# Editing a nanobody against endoribonuclease L-PSP

Target, endoribonuclease L-PSP: MGDIVDVPGVTTGTSPYPSARRVGDLVFVSGQVSFDDTGHVVGTDVVEQTRHSLTRLDRVLAAAGTTLHDIASATVYLANAGDAPRFNEEWMRWFAAEHRPARATVVADLLDPQLLVEIQAIAVTGRGSTEGKEAE

Starting nanobody, numbered sequentially along the chain: QVQLQESGGGSVQAGGSLRLSCVASGSISKIFLMDWYRQAPGKQRELVAGINQWGQPTYGDFVKGRFTISRDNAKNTVYLQMDSLKPEDTAVYYCAAIVRTTSGYSGEYWGHGTQVTVSS

Predicted complex (target, then binder):
Amino acid sequence: MGDIVDVPGVTTGTSPYPSARRVGDLVFVSGQVSFDDTGHVVGTDVVEQTRHSLTRLDRVLAAAGTTLHDIASATVYLANAGDAPRFNEEWMRWFAAEHRPARATVVADLLDPQLLVEIQAIAVTGRGSTEGKEAE
Amino acid sequence: QVQLQESGGGSVQAGGSLRLSCVASGSISKIFLMDWYRQAPGKQRELVAGINQWGQPTYGDFVKGRFTISRDNAKNTVYLQMDSLKPEDTAVYYCAAIVRTTSGYSGEYWGHGTQVTVSS
Repeated sequence: MGDIVDVPGVTTGTSPYPSARRVGDLVFVSGQVSFDDTGHVVGTDVVEQTRHSLTRLDRVLAAAGTTLHDIASATVYLANAGDAPRFNEEWMRWFAAEHRPARATVVADLLDPQLLVEIQAIAVTGRGSTEGKEAE
Repeated sequence: QVQLQESGGGSVQAGGSLRLSCVASGSISKIFLMDWYRQAPGKQRELVAGINQWGQPTYGDFVKGRFTISRDNAKNTVYLQMDSLKPEDTAVYYCAAIVRTTSGYSGEYWGHGTQVTVSS
């Protein structure tokens, strides 16, 4: 059993998938693309679309009680292999070195031909320590 | 609601300096990025400099060490020190920020721009 998260402007209770699933300490976030809240593509290049996709990802993570820093794993789908250097430059602006998620990055056709990037993430919730420090 | 306000633009002779400021205000929980862009008439808008939430700067290739971005964490303010200015630096300079609001919404916000004019 997992908690269903639907974020206004991302998914509803009738969407074929939620914005995220929370299962114990894990948060599985559905792929985020550069849509506005009405389903129109925002941004004309991979950098603009990465920024918007990451802001949508942040909105979903926040609703699930997590942050971008809690992302342990990401899968990135790029429409064009030539975009990878610019994508990586923007990506690196969003993560400190010690918080960088594990990542696969692959080329794929996306469902809307205007989309250049999609990001799916798995985050781990926590308040800092997992060692049970309060055992005294 | 988030607002960005630029200041410090103006006219200067080639070789001179200007310092731009951008203040973010409103219902802000977190600022992920604060960036400066510029656009000259007939040209595409281009990144000049940016700074992330950890203070790490990014610069456009044309900057070549002439500009320095910095941030005052306590004031939600970013500064762009522009030295050795050239006539080709003439443009409208825009501040942009990616912000999470206190209501939990994350989005991109833009200032109205400030004119920089460099005369020979």

All structures and binding outcomes here are computed, and none has been tested by experiment.

## G50Q + W54I + Y105E

Is this candidate worth pursuing for binding?

Prediction: No, it binds far worse than the starting design, and no reliable pose emerges. In the starting binder, Trp54 in CDR2 rests against target His69, Trp94, Phe95 and Ala96, Tyr105 in CDR3 lies against target Arg59, and Gly50 grazes target Arg93. Removing two aromatic rings and adding bulk at position 50 could each do harm, but their effects cannot be separated.

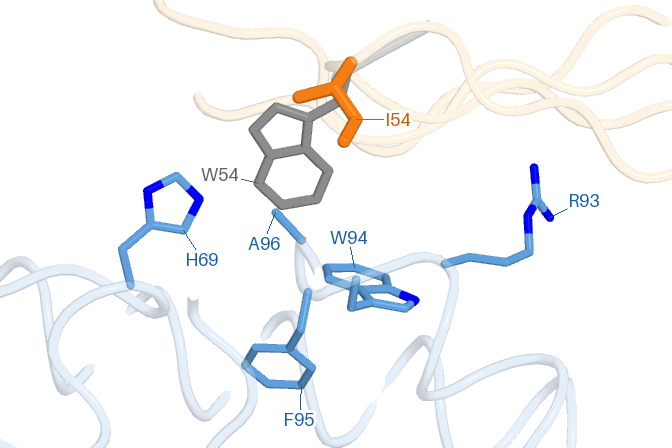
W54I laid onto the earlier pose near target His69, Trp94 and Phe95, with the old side chain gray, the new one orange and target residues blue. Only one of the repeated predictions is pictured each time, with dashes for its possible hydrogen bonds; the text counts only contacts that most of the models share.

## F32Y

Will the target be bound less tightly after F32Y?

Prediction: No, more tightly. In CDR1, Tyr32 keeps phenylalanine's packing against target Asp58, Leu68 and Trp94 and adds a hydrogen bond to Asp58. A hydroxyl seems well suited to this spot, where a carboxylate borders hydrophobic residues. The binder's Arg100 and Tyr105 also gain hydrogen bonds, to the target's Thr66 backbone and Arg59 respectively. This candidate becomes the current lead.

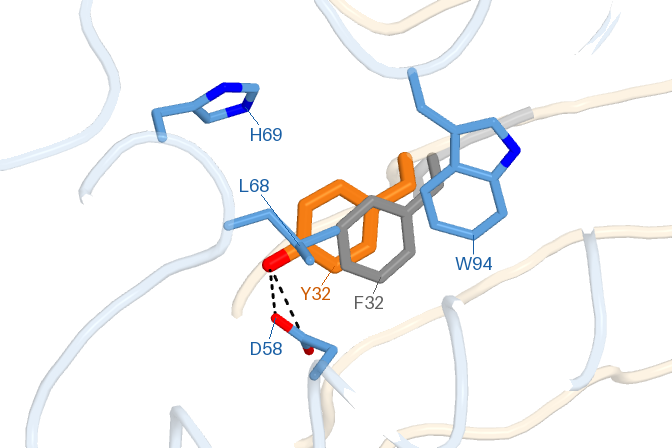
F32Y beside target Asp58, Leu68 and Trp94.

## T58I

Could T58I boost the binder's affinity for the target?

Prediction: No, binding likely stays level. Threonine and isoleucine at this CDR2 position both lie against target Arg93, so extra hydrophobic surface apparently adds little. The current lead keeps Thr58.

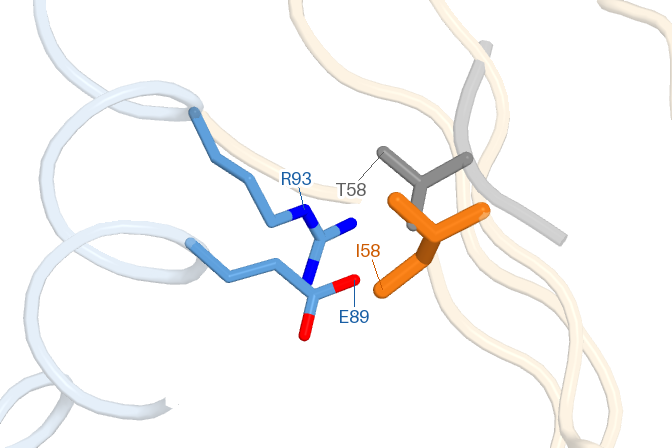
T58I near target Glu89 and Arg93.

## V99I

Should V99I take priority when choosing binders to make?

Prediction: There is no particular reason, as binding is about the same. Neither side chain at this CDR3 position makes lasting contact with the target, which may explain why one more carbon goes unnoticed. The edit is set aside.

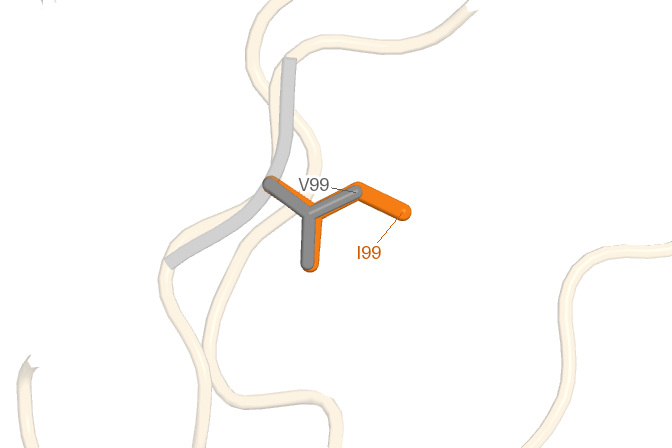
V99I, with no target residue close enough to draw.

## W54V + I98Y + S106K

Does this combination merit pursuing?

Prediction: No, it binds far worse than the current lead. The binder shifts, and Val54 only brushes target His69 where tryptophan covered four residues. In CDR3, Tyr98 adds target Thr55 to isoleucine's contacts with Arg51 and Trp94. Lys106 gives up serine's hydrogen bonds to target Asp58 and Arg59, bonding to Thr55 instead and placing its positive charge near Arg59. Lost packing and charge repulsion may both contribute.

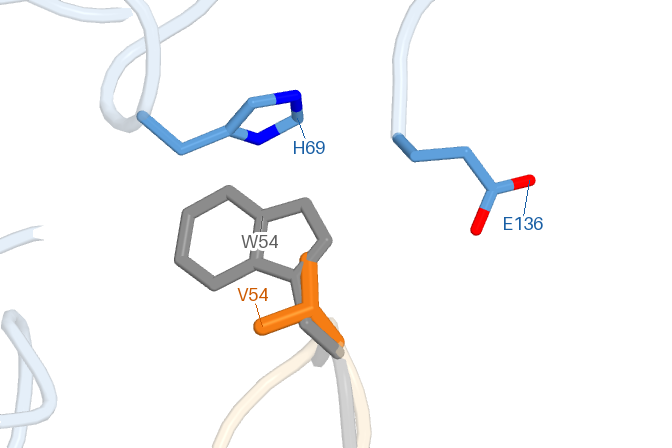
W54V near target His69 and Glu136, with the old binder laid onto the new pose.

## I51F + N52Q + Y105Q

Will these edits loosen the binder's hold?

Prediction: Yes, greatly, so the current lead stands. In CDR2, Phe51 loses isoleucine's marginal contact with target Arg93, and Gln52 touches that arginine without asparagine's hydrogen bond to its backbone. Gln105 hardly reaches target Arg59, which tyrosine both packed against and hydrogen-bonded. Keeping a side chain polar does not guarantee the geometry a bond needs, although no single edit can be blamed here.

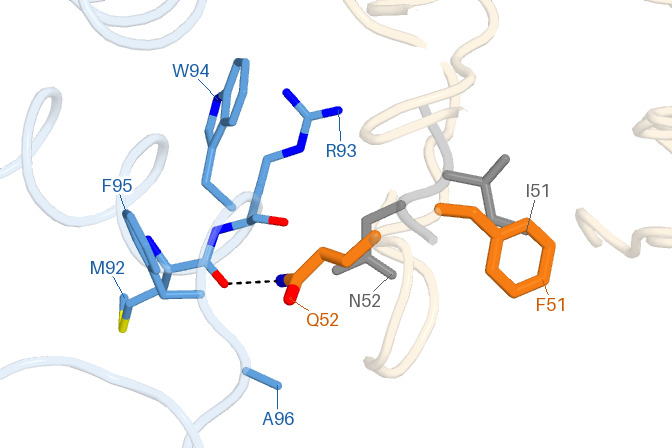
N52Q and I51F near target Met92, Arg93 and Trp94.

## Y32W + Q53L + S106Y

Could these edits raise affinity?

Prediction: No, they likely reduce it sharply. Trp32 sits against target Leu68, His69 and Trp94 but loses Asp58. In CDR2, Leu53 trades glutamine's hydrogen bond to target His69 for contact with Glu134. Tyr106 still bonds to target Asp58, yet the binder's Arg100 and Tyr105 lose their bonds to Thr66 and Arg59. The larger rings may disturb this polar network, and none of the edits is kept.

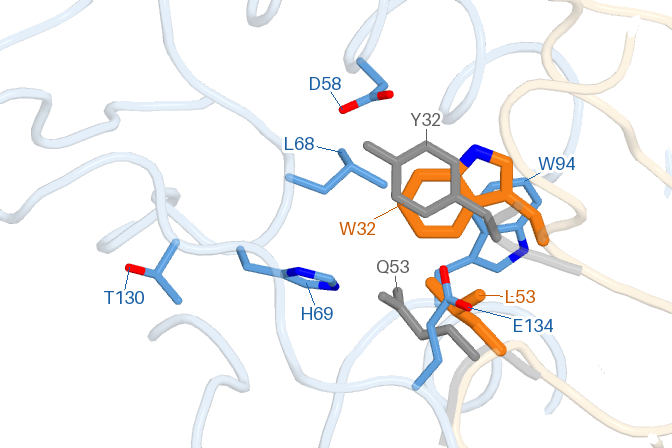
Y32W and Q53L near target Asp58, Leu68, His69, Trp94 and Glu134.

## G55A

Does G55A deserve priority?

Prediction: Not especially, since binding is essentially unchanged. This CDR2 position has no persistent target contact as glycine or alanine. The loop seems to tolerate a methyl group without profiting from it, and Gly55 stays.

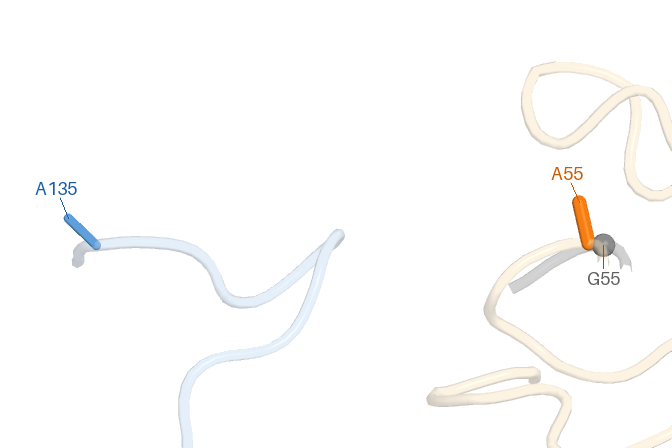
G55A near target Ala135.

## T58N

Is the T58N candidate worth pursuing?

Prediction: Not for binding, which stays about level. Asn58 keeps threonine's packing against target Arg93 and adds a hydrogen bond to it. That bond may do little more than replace bonds to water. The current lead is unchanged.

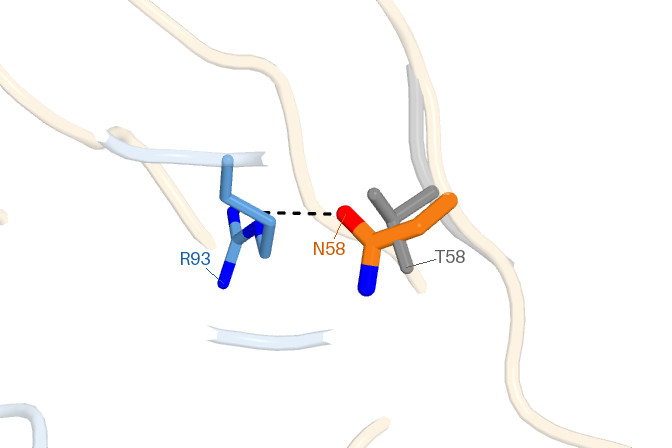
T58N beside target Arg93.

## L33D + Q53Y + S106W

Will the target be held less tightly after these edits?

Prediction: Yes, far less tightly, and the candidate has no dependable pose. In the current lead, Leu33 in CDR1 packs against target Arg93 and Trp94, Gln53 bonds to target His69, and Ser106 bonds to target Asp58 and Arg59. Putting a charge against Trp94 or crowding the serine's site could be costly, but without a pose these remain guesses.

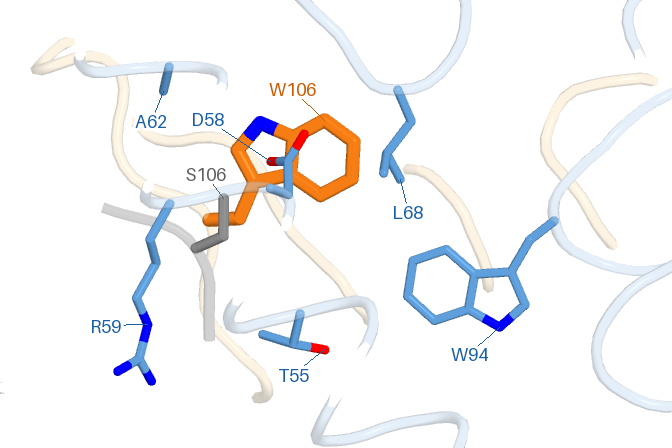
S106W laid onto the earlier pose near target Thr55, Asp58 and Arg59.

## W54F + T58I + I98V

Could this set strengthen binding?

Prediction: Yes, it likely does. Phe54 touches fewer residues than tryptophan but keeps a ring against target Phe95 and Ala96. Ile58 still lies on target Arg93, and Val98 adds target Thr55 to Arg51 and Trp94. The binder's Glu108 also gains a hydrogen bond to target His52. T58I alone was neutral, so the slightly smaller side chains at 54 and 98 may let the surfaces settle together, though neither is tested alone. All three edits enter the current lead.

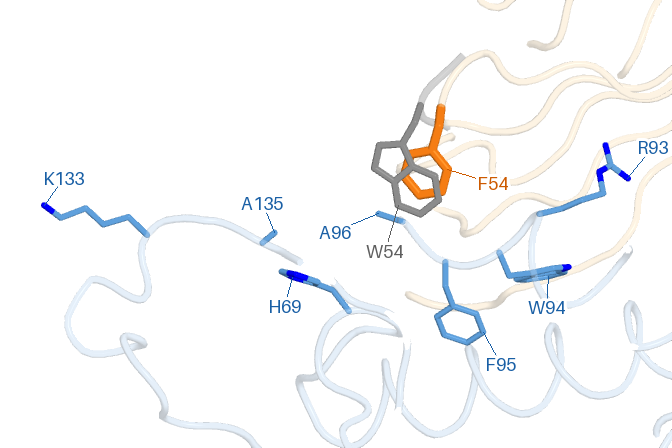
W54F near target His69, Trp94, Phe95 and Ala96.

## K30I + V99I + T101D

Should this candidate be high on the list to make?

Prediction: Yes, binding rises. The contacts do not explain why: Lys30 in CDR1 only skimmed target Glu136, and Ile30, Ile99 and Asp101 have no stable target contacts. V99I alone was neutral in an earlier design. A change in loop shape, or a more negative binder facing an arginine-rich site, might contribute. This candidate becomes the current lead.

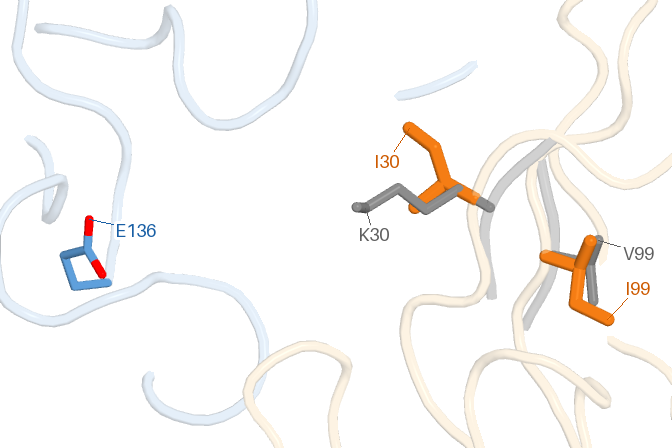
K30I and V99I, with target Glu136.

## Y32R + I58L + V98A

Are these edits worth taking further?

Prediction: No, the candidate binds far worse than the current lead. Arg32 forms a salt bridge with target Asp58 and still touches Leu68 and Trp94, while Leu58 adds target Glu89 to Arg93. However, Ala98 retains only target Trp94, losing Arg51 and Thr55, and the binder's Arg100 loses target Ala62 and Thr66. The new charge pairing apparently cannot offset the combined losses.

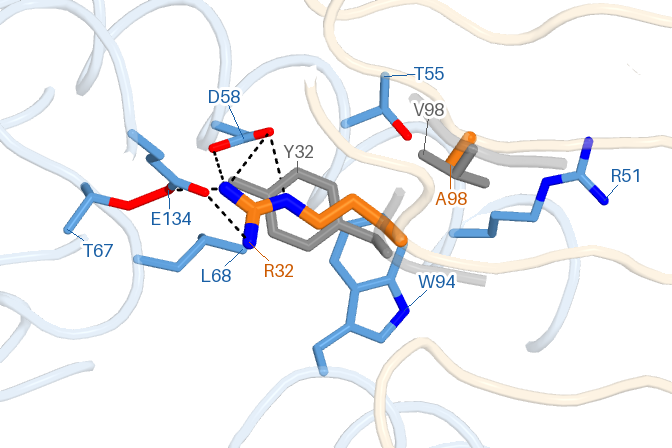
Y32R and V98A near target Arg51, Thr55, Asp58, Leu68 and Trp94.

## G107P

Will G107P weaken binding?

Prediction: Yes, by a large margin, so Gly107 stays. This CDR3 glycine only lightly touches target Thr55 and Arg59, but proline disrupts its neighbours. The binder's Val98 loses packing on target Thr55, Ser106 loses packing on Asp58, and Tyr105 loses its bond to Arg59. Proline's ring restricts the backbone and probably prevents the loop shape those contacts need.

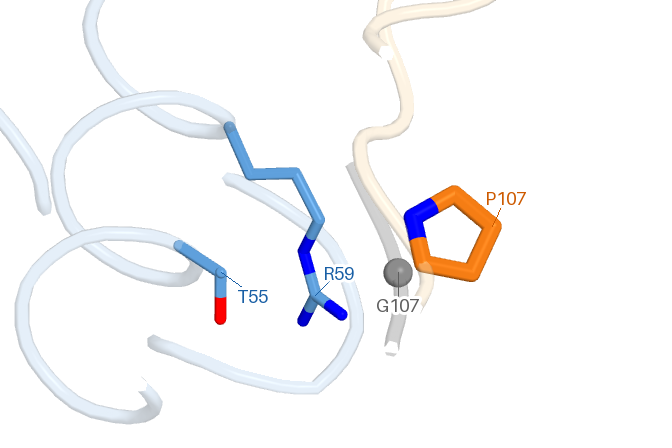
G107P near target Thr55 and Arg59.

## Y32L

Could Y32L improve affinity?

Prediction: No, binding likely stays about the same. Leu32 touches only target Asp58, giving up the hydrogen bond and the packing on Leu68 and Trp94. The binder's Arg100 loses target Ala62 and Thr66 but pairs with Glu131, while its Ile30 and Gln53 also reach the target's C-terminal tail. These contacts may compensate, so tyrosine does not look indispensable. The current lead keeps Tyr32.

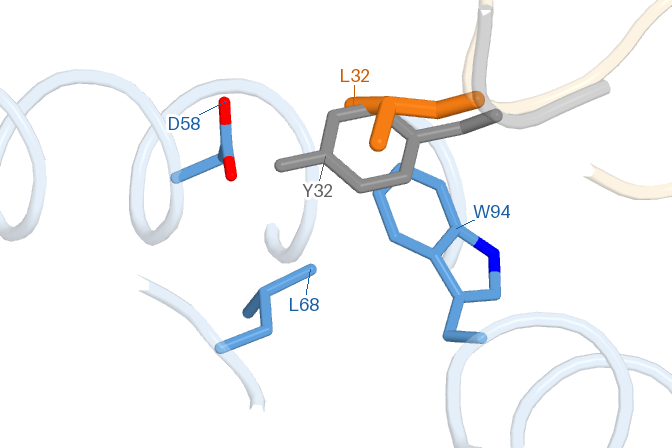
Y32L beside target Asp58, Leu68 and Trp94.

## S106R

Should S106R be prioritized?

Prediction: No, binding falls and the edit is dropped. Arg106 gains a salt bridge with target Asp58 but lacks serine's backbone hydrogen bond to target Arg59. The binder's Tyr32, Tyr37 and Val98 also lose contacts with target Leu68, Arg51 and Thr55 respectively. Fitting in the long side chain seems to cost more than its salt bridge returns.

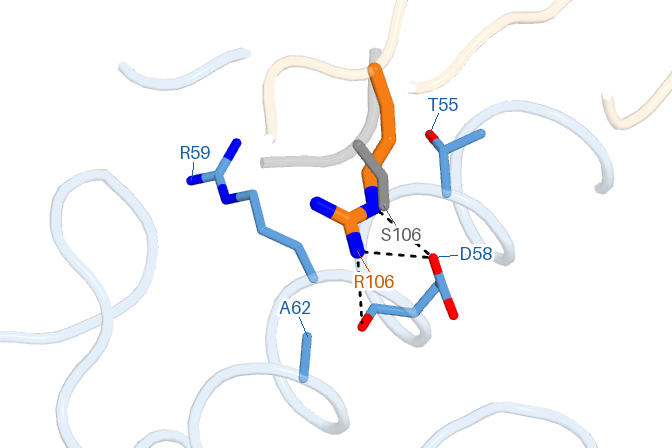
S106R near target Thr55, Asp58 and Arg59.

## S106N

Is S106N worth pursuing?

Prediction: No, it binds worse, and Ser106 stays. Asn106 keeps a hydrogen bond to target Asp58 but loses the backbone bond to Arg59. The binder's Val98 loses target Thr55, and its Tyr105 and Glu108 lose their bonds to target Arg59 and His52. Even a modest, uncharged increase in size appears to unsettle CDR3.

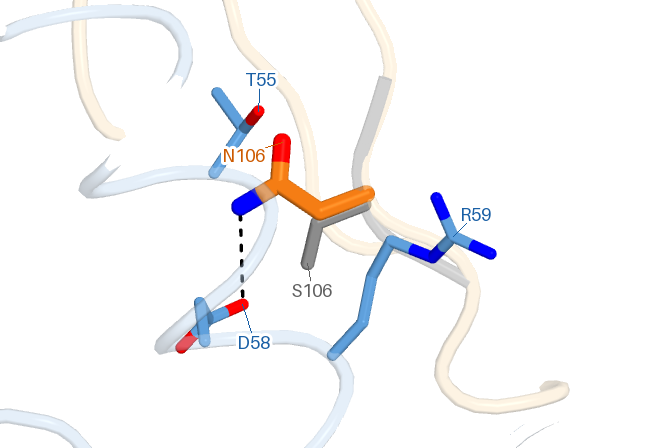
S106N near target Thr55, Asp58 and Arg59.

## What this target wants from a binder

The best design carries K30I + F32Y + W54F + T58I + I98V + V99I + T101D. It is predicted to bind far better than the start, with a confidently modelled interface.

Final sequence: QVQLQESGGGSVQAGGSLRLSCVASGSISIIYLMDWYRQAPGKQRELVAGINQFGQPIYGDFVKGRFTISRDNAKNTVYLQMDSLKPEDTAVYYCAAVIRDTSGYSGEYWGHGTQVTVSS

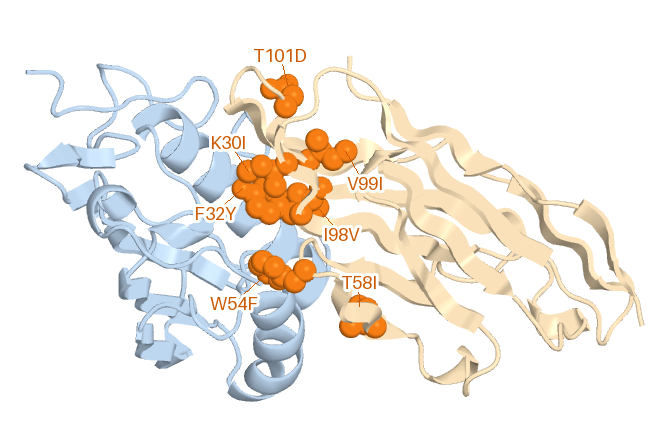
The whole final complex, with the target pale blue, the binder pale orange and side chains that differ from the start as orange spheres.

The predictions favor hydrophobic packing around target Trp94, supplied by the binder's Tyr32, Leu33 and Val98. Tyrosine at 32 also bonds to target Asp58 and outperforms phenylalanine, although leucine holds level with different contacts. An aromatic ring at 54 covers target His69, Phe95 and Ala96 in the final model. Candidates with isoleucine or valine there fare badly, though always alongside other edits.

Polar partners surround this patch. The binder's Asp35 pairs with target Arg51 and Arg93, its framework Tyr37 bonds to Arg51, and its Asn52 bonds to the Arg93 backbone. In CDR3, Arg100 pairs with target Asp58, Tyr105 engages Arg59, and Glu108 bonds to His52. Of these positions, only 52 and 105 are ever edited, and only in combinations.

The clearest predicted preferences are for a small serine at 106, bonding to target Asp58 and Arg59, and for glycine over proline at 107. Positions 55, 58 and 99 tolerate the modest edits tried. The predictions argue against enlarging residue 106, stiffening the backbone beside it, or adding a salt bridge at the expense of neighbouring contacts.